The target is a DUF1801 domain-containing protein from Roseateles sp. DAIF2, and the sequence shown may be one domain of it.

Target: MKMVLTNATTPDEYIAWHAGGSWQRRYAEALRAVVGEAAPQLHERLRWGHLVYCRDREAKSPVLLIRIEPQRLLFGFWRGQRLRDIEPRLRPGGKYEMATLELREDTPLARETALRMVAGAAGLAN

The binder is a nanobody, numbered sequentially along its chain.

Starting binder: QVQLQESGGGLVQAGGSLRLSCAASGRTSSTYAMGWFRQAPGKEREFVATIIWSSGTTYYTDSVKGRFTISRDNAKNTVYLQMNSLKPDDTAVYYCAALNPDLVYPSSPKHYHYWGQGTQVTVSS

Predicted structure:
Amino acid sequence: MKMVLTNATTPDEYIAWHAGGSWQRRYAEALRAVVGEAAPQLHERLRWGHLVYCRDREAKSPVLLIRIEPQRLLFGFWRGQRLRDIEPRLRPGGKYEMATLELREDTPLARETALRMVAGAAGLAN
Amino acid sequence: QVQLQESGGGLVQAGGSLRLSCAASGRTSSTYAMGWFRQAPGKEREFVATIIWSSGTTYYTDSVKGRFTISRDNAKNTVYLQMNSLKPDDTAVYYCAALNPDLVYPSSPKHYHYWGQGTQVTVSS
């Protein structure tokens, strides 16, 4: 997916710009609520066209991301390979032991599983 | 083994209001989300609103947000859909639905295992 130039400077603007009133907006907002519940200590930032959740305010220690794409959402974890016992659908790829869950409108994700993934991710060492 | 019965549909003028009800009976203890879907002639069944039974958290499709309100009555095992400021585009058969697992995004009809028979809502101009 190409990065889309955007005027968004905040997470709320990012979601509105890239998802509008689509299912991606609604699903992304539900995921943001899960992250806030499971790991309120993480800092939500907009970096490189992603919502990134970081241990630090300056986004130098990222934990997870939410990326909006035209036909899917990505729920990615920097140490996601370590979370595959919680969610076997996490697909390994990229650097840092990353693994990503691809979500489409009809992809089921149990709320308890999502809470455990986020809490587990926040508790992992870099 | 959950049975769902909708009521409250009817004919209403644009700008008017209706309240739909959906009573659940049978094995309801494992049901964590109930919702409303609608199907206009020649269209696919689409998500309208859902409520997470345990938390009361609600979700709405954008075209009804601010106009429709989903709520629940735990004692009666019933969910309601208050529909205000109705438009002709809201004309559809409205279906109540329920699913067992609590989902982050419970808006796809493919996730719902139990369905009512539907109630017609017709909004005239």

The structures here are models and the binding effects are estimates computed from them; none of it has been tested in the lab.

## Variant 1: V104W

Does V104W improve complementarity at the interface with the target?

Prediction: No, binding worsens. V104 sits in CDR3, where it packs against the target's Y27, A30, L31, V34, L109 and R111, while its backbone hydrogen-bonds to the backbone of L109. With W104 the model no longer settles on a reliable placement, so no new contacts can be read. Tryptophan is much larger than valine, and a likely reason is that this mostly greasy site has no room for it. The template keeps V104.

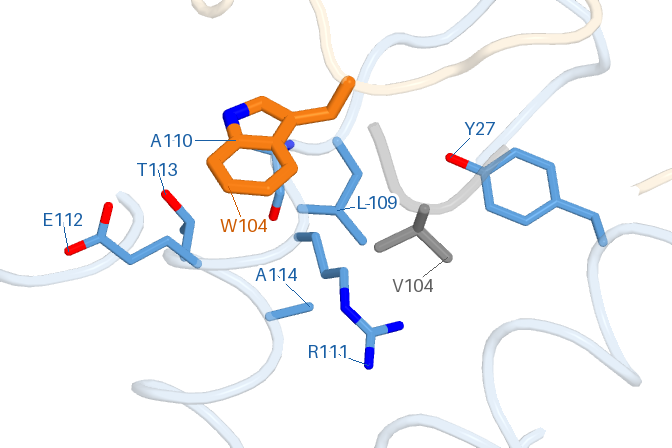
V104W in close-up, with the old side chain in gray, the new one in orange and target residues including Y27, L109 and R111 in blue. Only one of the repeated predictions is pictured each time, with dashes for its possible hydrogen bonds; the text follows the consensus of the predictions, so the two can differ.

## Variant 2: Y105W

Is Y105W likely to strengthen binding?

Prediction: No, it probably weakens it. Next along CDR3, Y105 packs on the target's R26 and Y27 and hydrogen-bonds to R26. Tryptophan is also aromatic, but it is bulkier and lacks tyrosine's hydroxyl. The model finds no dependable arrangement for W105. Perhaps an aromatic ring alone is not enough here. The template stays as it is.

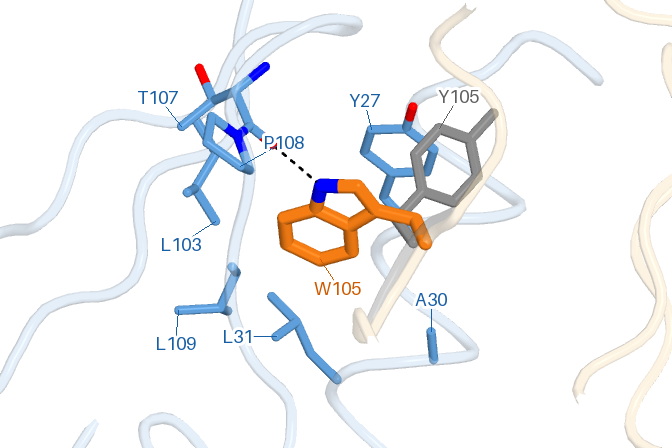
Y105W in close-up, with target residues including Y27, L31 and P108.

## Variant 3: L103M

Does L103M improve binding, or is it a liability?

Prediction: It's a liability. L103, also in CDR3, rests against the target's P108 and L109, a small nonpolar contact. Methionine is nonpolar too and similar in size, yet the modeled complex loses its well-defined pose. Methionine's longer, more flexible chain may fill the space less well than leucine's compact, branched one. L103 remains in the template.

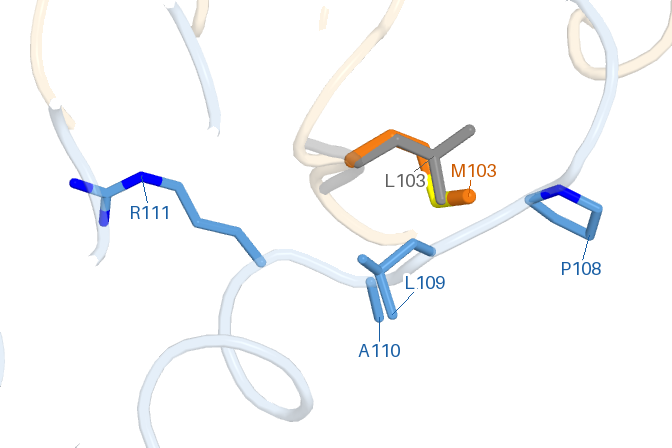
L103M in close-up, beside the target's P108, L109, A110 and R111.

## Variant 4: Y105L

Does Y105L improve complementarity at the interface with the target?

Prediction: No, binding worsens. Leucine keeps some nonpolar bulk at this CDR3 position but has neither a ring nor a polar group. It cannot make the side-chain hydrogen bond that Y105 can offer the target's R26, and that loss is a plausible cause. The variant's own contacts are too uncertain to describe. The template is unchanged.

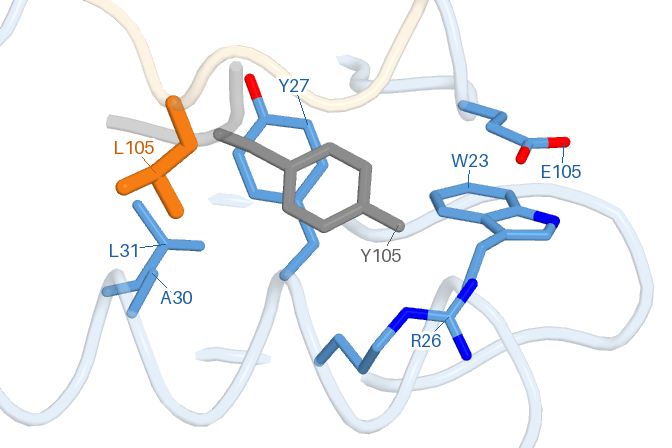
Y105L laid onto the template's pose, near the target's W23, R26 and Y27.

## Variant 5: Y105N

Is Y105N likely to strengthen binding?

Prediction: No, it probably weakens it. Asparagine is the reverse case: it is polar and can hydrogen-bond, but it is small and has no ring to cover the target's R26 and Y27. Again the model cannot place the variant with any certainty. The likely inference is that polarity without tyrosine's aromatic bulk falls short. Y105 is retained.

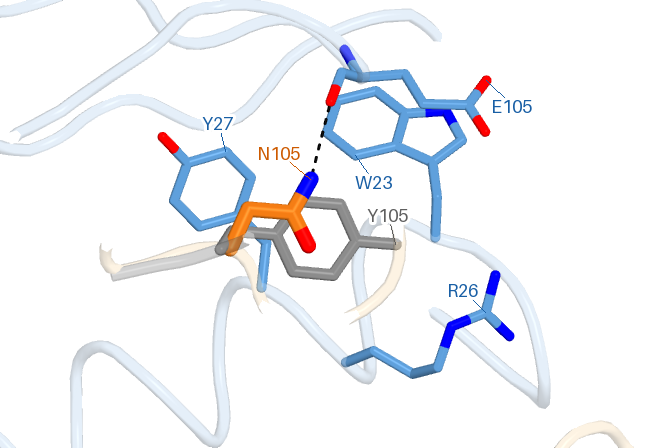
Y105N in close-up, with the target's W23, R26, Y27 and E105.

## Variant 6: Y105V

Does Y105V improve binding, or is it a liability?

Prediction: It's a liability. Valine is smaller than tyrosine and entirely nonpolar, so it gives up both the ring that packs on R26 and Y27 and the hydroxyl. Losing both at once probably explains the drop, though the variant has no trustworthy pose to confirm it. The template carries on with Y105.

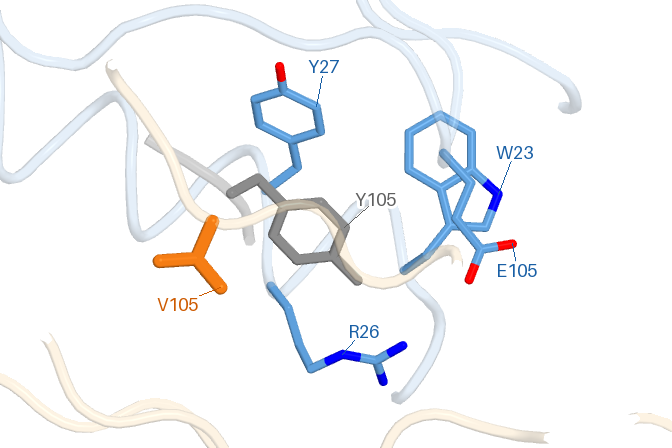
Y105V laid onto the template's pose, near the target's W23, R26, Y27 and E105.

## Variant 7: S108G

Does S108G improve complementarity at the interface with the target?

Prediction: No, binding worsens. S108 lies further along CDR3 and packs on the target's D106. Glycine has no side chain, so it removes the small polar group there and also makes the loop more flexible. Either change could contribute, and the uncertain model of the variant doesn't separate them. S108 stays.

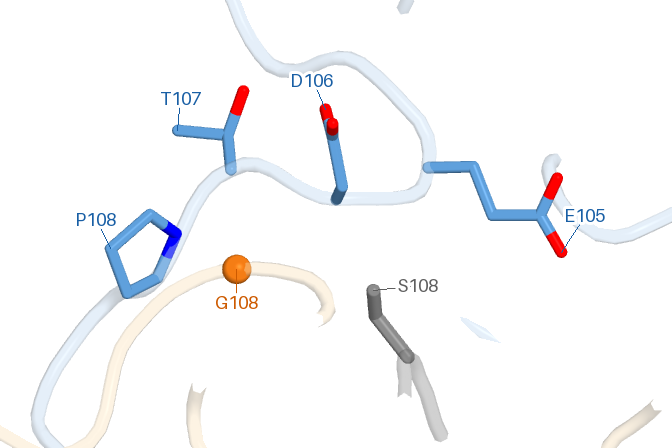
S108G laid onto the template's pose, near the target's E105, D106, T107 and P108.

## Variant 8: H111R

Is H111R likely to strengthen binding?

Prediction: No, it probably weakens it. The side chain of H111, toward the end of CDR3, hydrogen-bonds to the backbone of the target's D106 and packs on P108. Arginine brings a positive charge near acidic D106, which might sound attractive, but the modeled interface becomes unreliable. Arginine is longer and more flexible than histidine, so it may not fit the same spot. The template keeps H111.

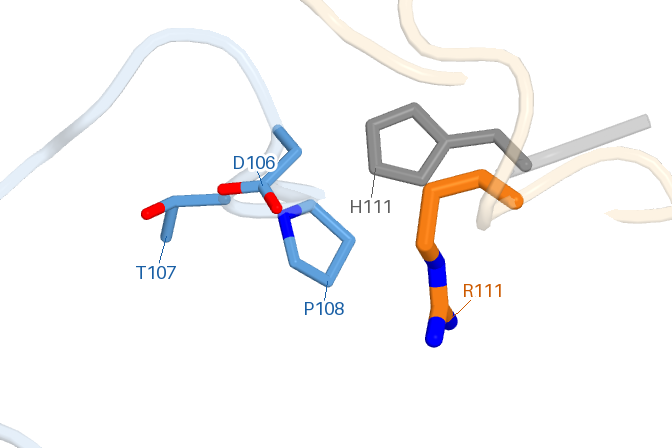
H111R in close-up, beside the target's D106, T107 and P108.

## Variant 9: L103D

Does L103D improve binding, or is it a liability?

Prediction: It's a liability. The mutation puts a negative charge where L103 had rested on the target's P108 and L109. Those neighbors are nonpolar and offer the charge no partner, which is a reasonable explanation for the loss. No settled contacts emerge for D103. The template doesn't change.

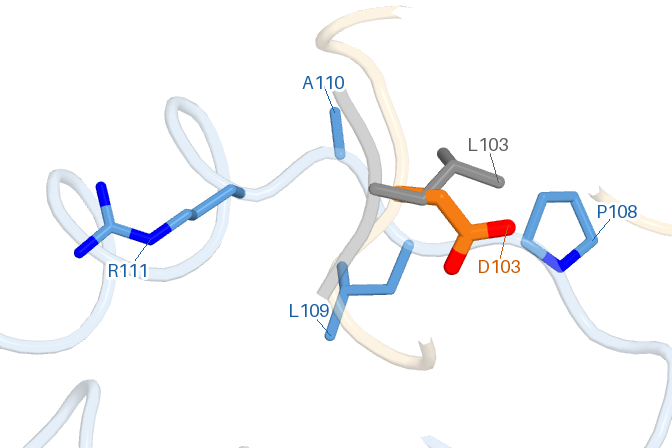
L103D in close-up, with the target's P108, L109, A110 and R111.

## Variant 10: L103A

Does L103A improve complementarity at the interface with the target?

Prediction: No, binding worsens. Alanine stays nonpolar but is much smaller than leucine. It probably leaves the target's P108 and L109 less well covered, so nonpolar character alone doesn't seem to be enough. The model gives no firm position for the variant. L103 is kept.

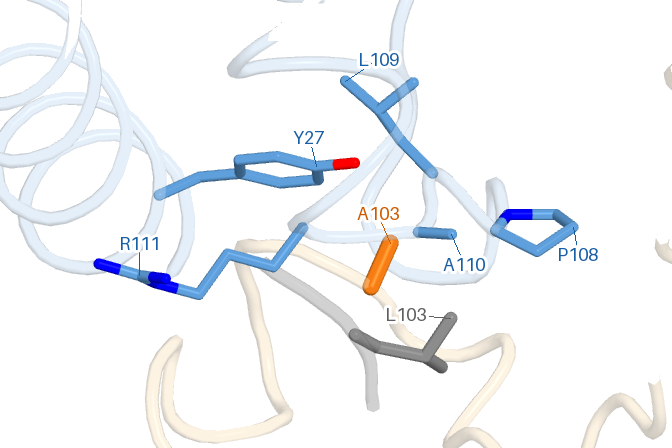
L103A in close-up, with target residues including Y27, P108 and L109.

## Variant 11: L103S

Is L103S likely to strengthen binding?

Prediction: No, it probably weakens it. Serine is both small and polar, so it lacks the bulk and the greasy character that L103 brings to P108 and L109 on the target. That double loss is the likely reason, although the variant's interface can't be read with confidence. The template still has L103.

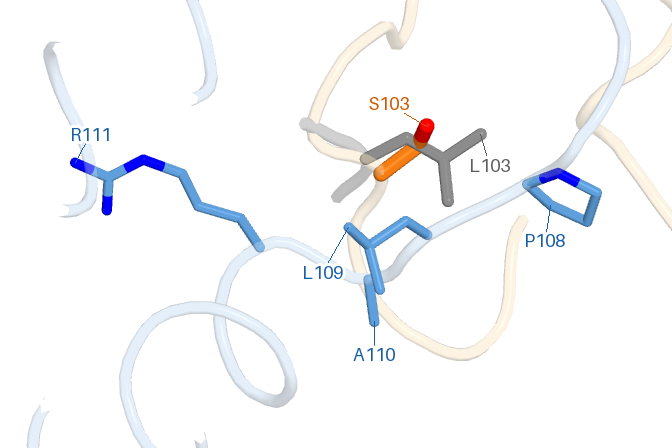
L103S in close-up, with the target's P108, L109, A110 and R111.

## Variant 12: Y105I

Does Y105I improve binding, or is it a liability?

Prediction: It's a liability. Isoleucine offers branched, nonpolar bulk in place of tyrosine's ring and hydroxyl. It can't supply a side-chain hydrogen bond to the target's R26, and this probably counts against it as it may for leucine and valine. Its pose is also poorly defined. The template retains Y105.

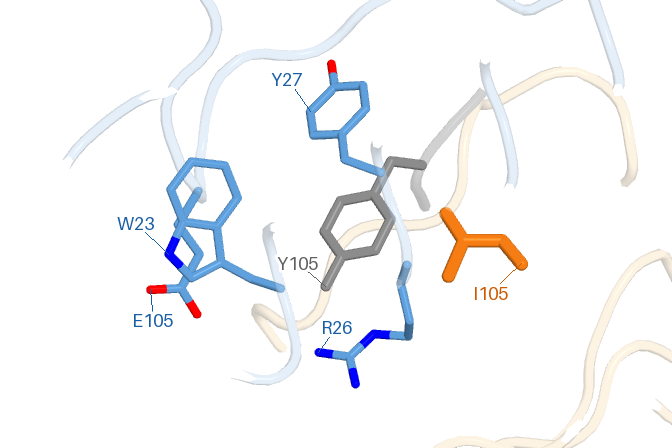
Y105I in close-up, near the target's W23, R26, Y27 and E105.

## Variant 13: D102I

Does D102I improve complementarity at the interface with the target?

Prediction: No, binding worsens. D102 is in CDR3, packing on the target's R111 and forming a hydrogen bond between the two backbones. Isoleucine swaps a negative charge for a nonpolar side chain beside a positively charged arginine, and losing that favorable pairing of charges may be what hurts. The variant's contacts are not clear enough to check. D102 stays in the template.

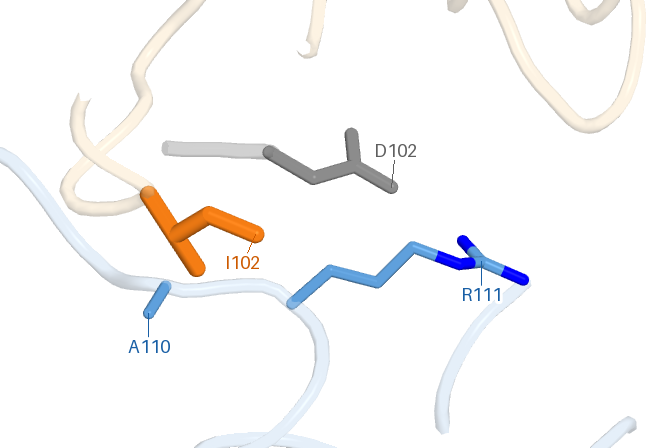
D102I laid onto the template's pose, beside the target's A110 and R111.

## Variant 14: P101A

Is P101A likely to strengthen binding?

Prediction: Yes, likely, and by a large margin. P101 is in CDR3 but has no steady contact with the target, and neither does A101. Contacts therefore don't explain the gain. Proline restricts the backbone more than alanine does, so the mutation may let the loop adopt a more suitable shape; that is only an inference. A101 joins the template for the variants that follow.

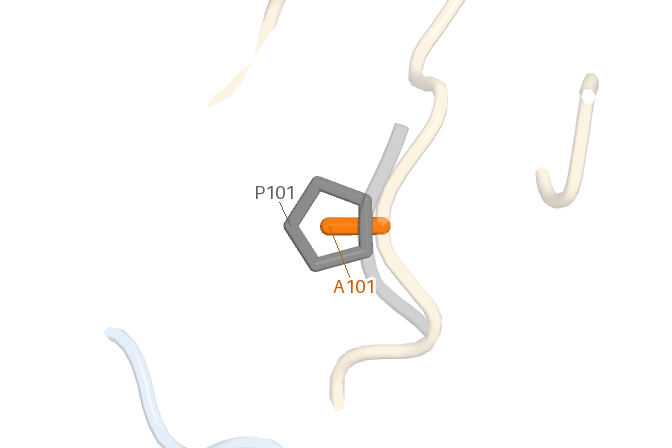
P101A in close-up, with no target residue near enough to be drawn.

## Variant 15: P106K

Does P106K improve binding, or is it a liability?

Prediction: It's a liability, and a large one. P106 is another CDR3 proline without a steady target contact. Lysine replaces its rigid ring with a long, positively charged chain, and the model can no longer place the binder reliably. The lost rigidity or the added charge might be responsible, but the contacts don't say which. The template keeps P106 along with A101.

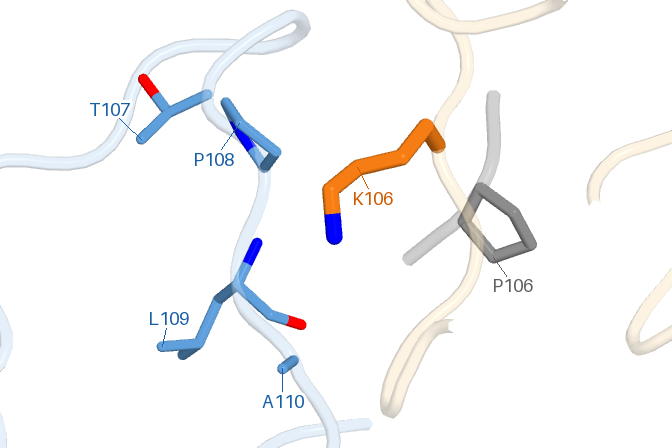
P106K laid onto the template's pose, with the target's T107, P108, L109 and A110.

## Variant 16: Y59E

Does Y59E improve complementarity at the interface with the target?

Prediction: Yes, binding improves. Y59 belongs to CDR2 and makes no steady contact with the target. E59 packs on the target's R26. A negative side chain next to a positive one is favorable, which probably accounts for the gain. The template now carries both P101A and Y59E.

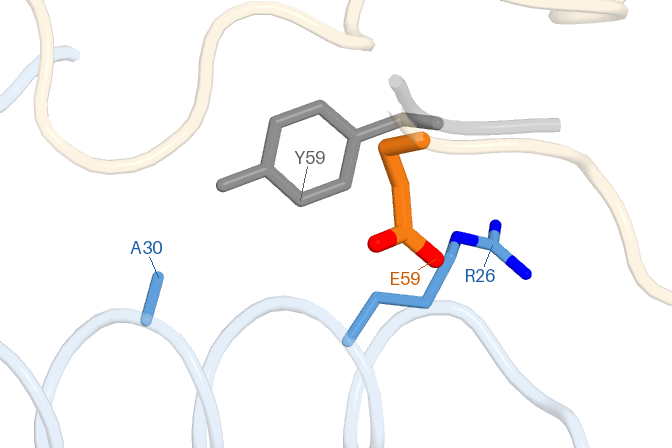
Y59E in close-up, with the target's R26 and A30.

## Variant 17: S107G

Is S107G likely to strengthen binding?

Prediction: No, it probably weakens it, and severely. S107 is in CDR3 and has no steady target contact to lose, so the contacts offer no direct explanation. Glycine makes a backbone more flexible, and the loop may hold its binding shape less well as a result. The variant has no dependable pose. The template is left with S107.

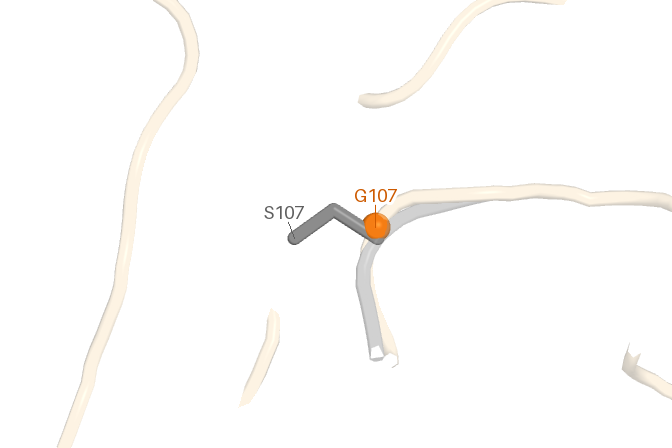
S107G laid onto the template's pose, with no target residue near enough to be drawn.

## The best design

The best predicted design combines P101A and Y59E, and is expected to bind far better than the starting nanobody. Its modeled interface is only moderately certain.

Final binder: QVQLQESGGGLVQAGGSLRLSCAASGRTSSTYAMGWFRQAPGKEREFVATIIWSSGTTEYTDSVKGRFTISRDNAKNTVYLQMNSLKPDDTAVYYCAALNADLVYPSSPKHYHYWGQGTQVTVSS

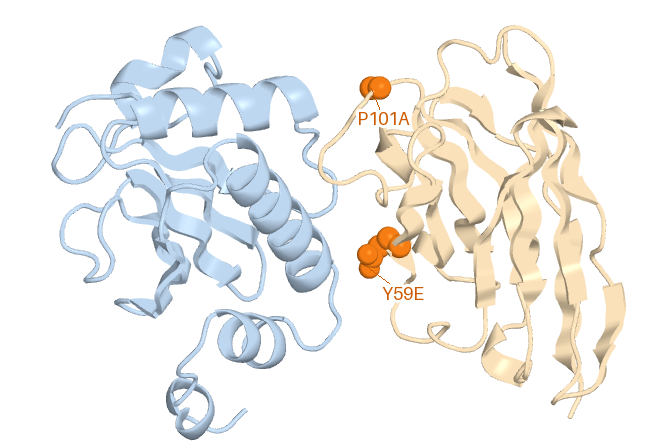
The whole modeled complex, with the target in pale blue, the binder in pale orange and the mutated side chains at 59 and 101 as orange spheres.

## What this target wants from a binder

The predictions favor a CDR3 that presents a different kind of side chain to each part of the site. At 104, a compact nonpolar valine suits the pocket lined by the target's Y27, A30, L31, V34 and L109; the much larger tryptophan is disfavored. At 103, leucine suits P108 and L109, while methionine, alanine, serine and aspartate all fare worse. At 105, tyrosine offers a ring and a hydroxyl together to R26 and Y27, and none of the five replacements supplies both.

Charge matters around the target's arginines. Acidic residues fit here: D102 beside R111, E59 beside R26, and D62, which forms a salt bridge with R25 in the final model. The binder's K65 lies close to R25 with the same charge, a pairing best avoided elsewhere. Near the acidic D106, K110 provides a salt bridge and H111 a side-chain hydrogen bond, but the predicted loss with H111R warns that adding positive charge is not enough by itself.

Finally, residues that don't touch the target can still matter. The predictions favor alanine over proline at 101, yet favor keeping P106 and S107, so loosening the loop is not a general remedy. Why these positions differ remains uncertain.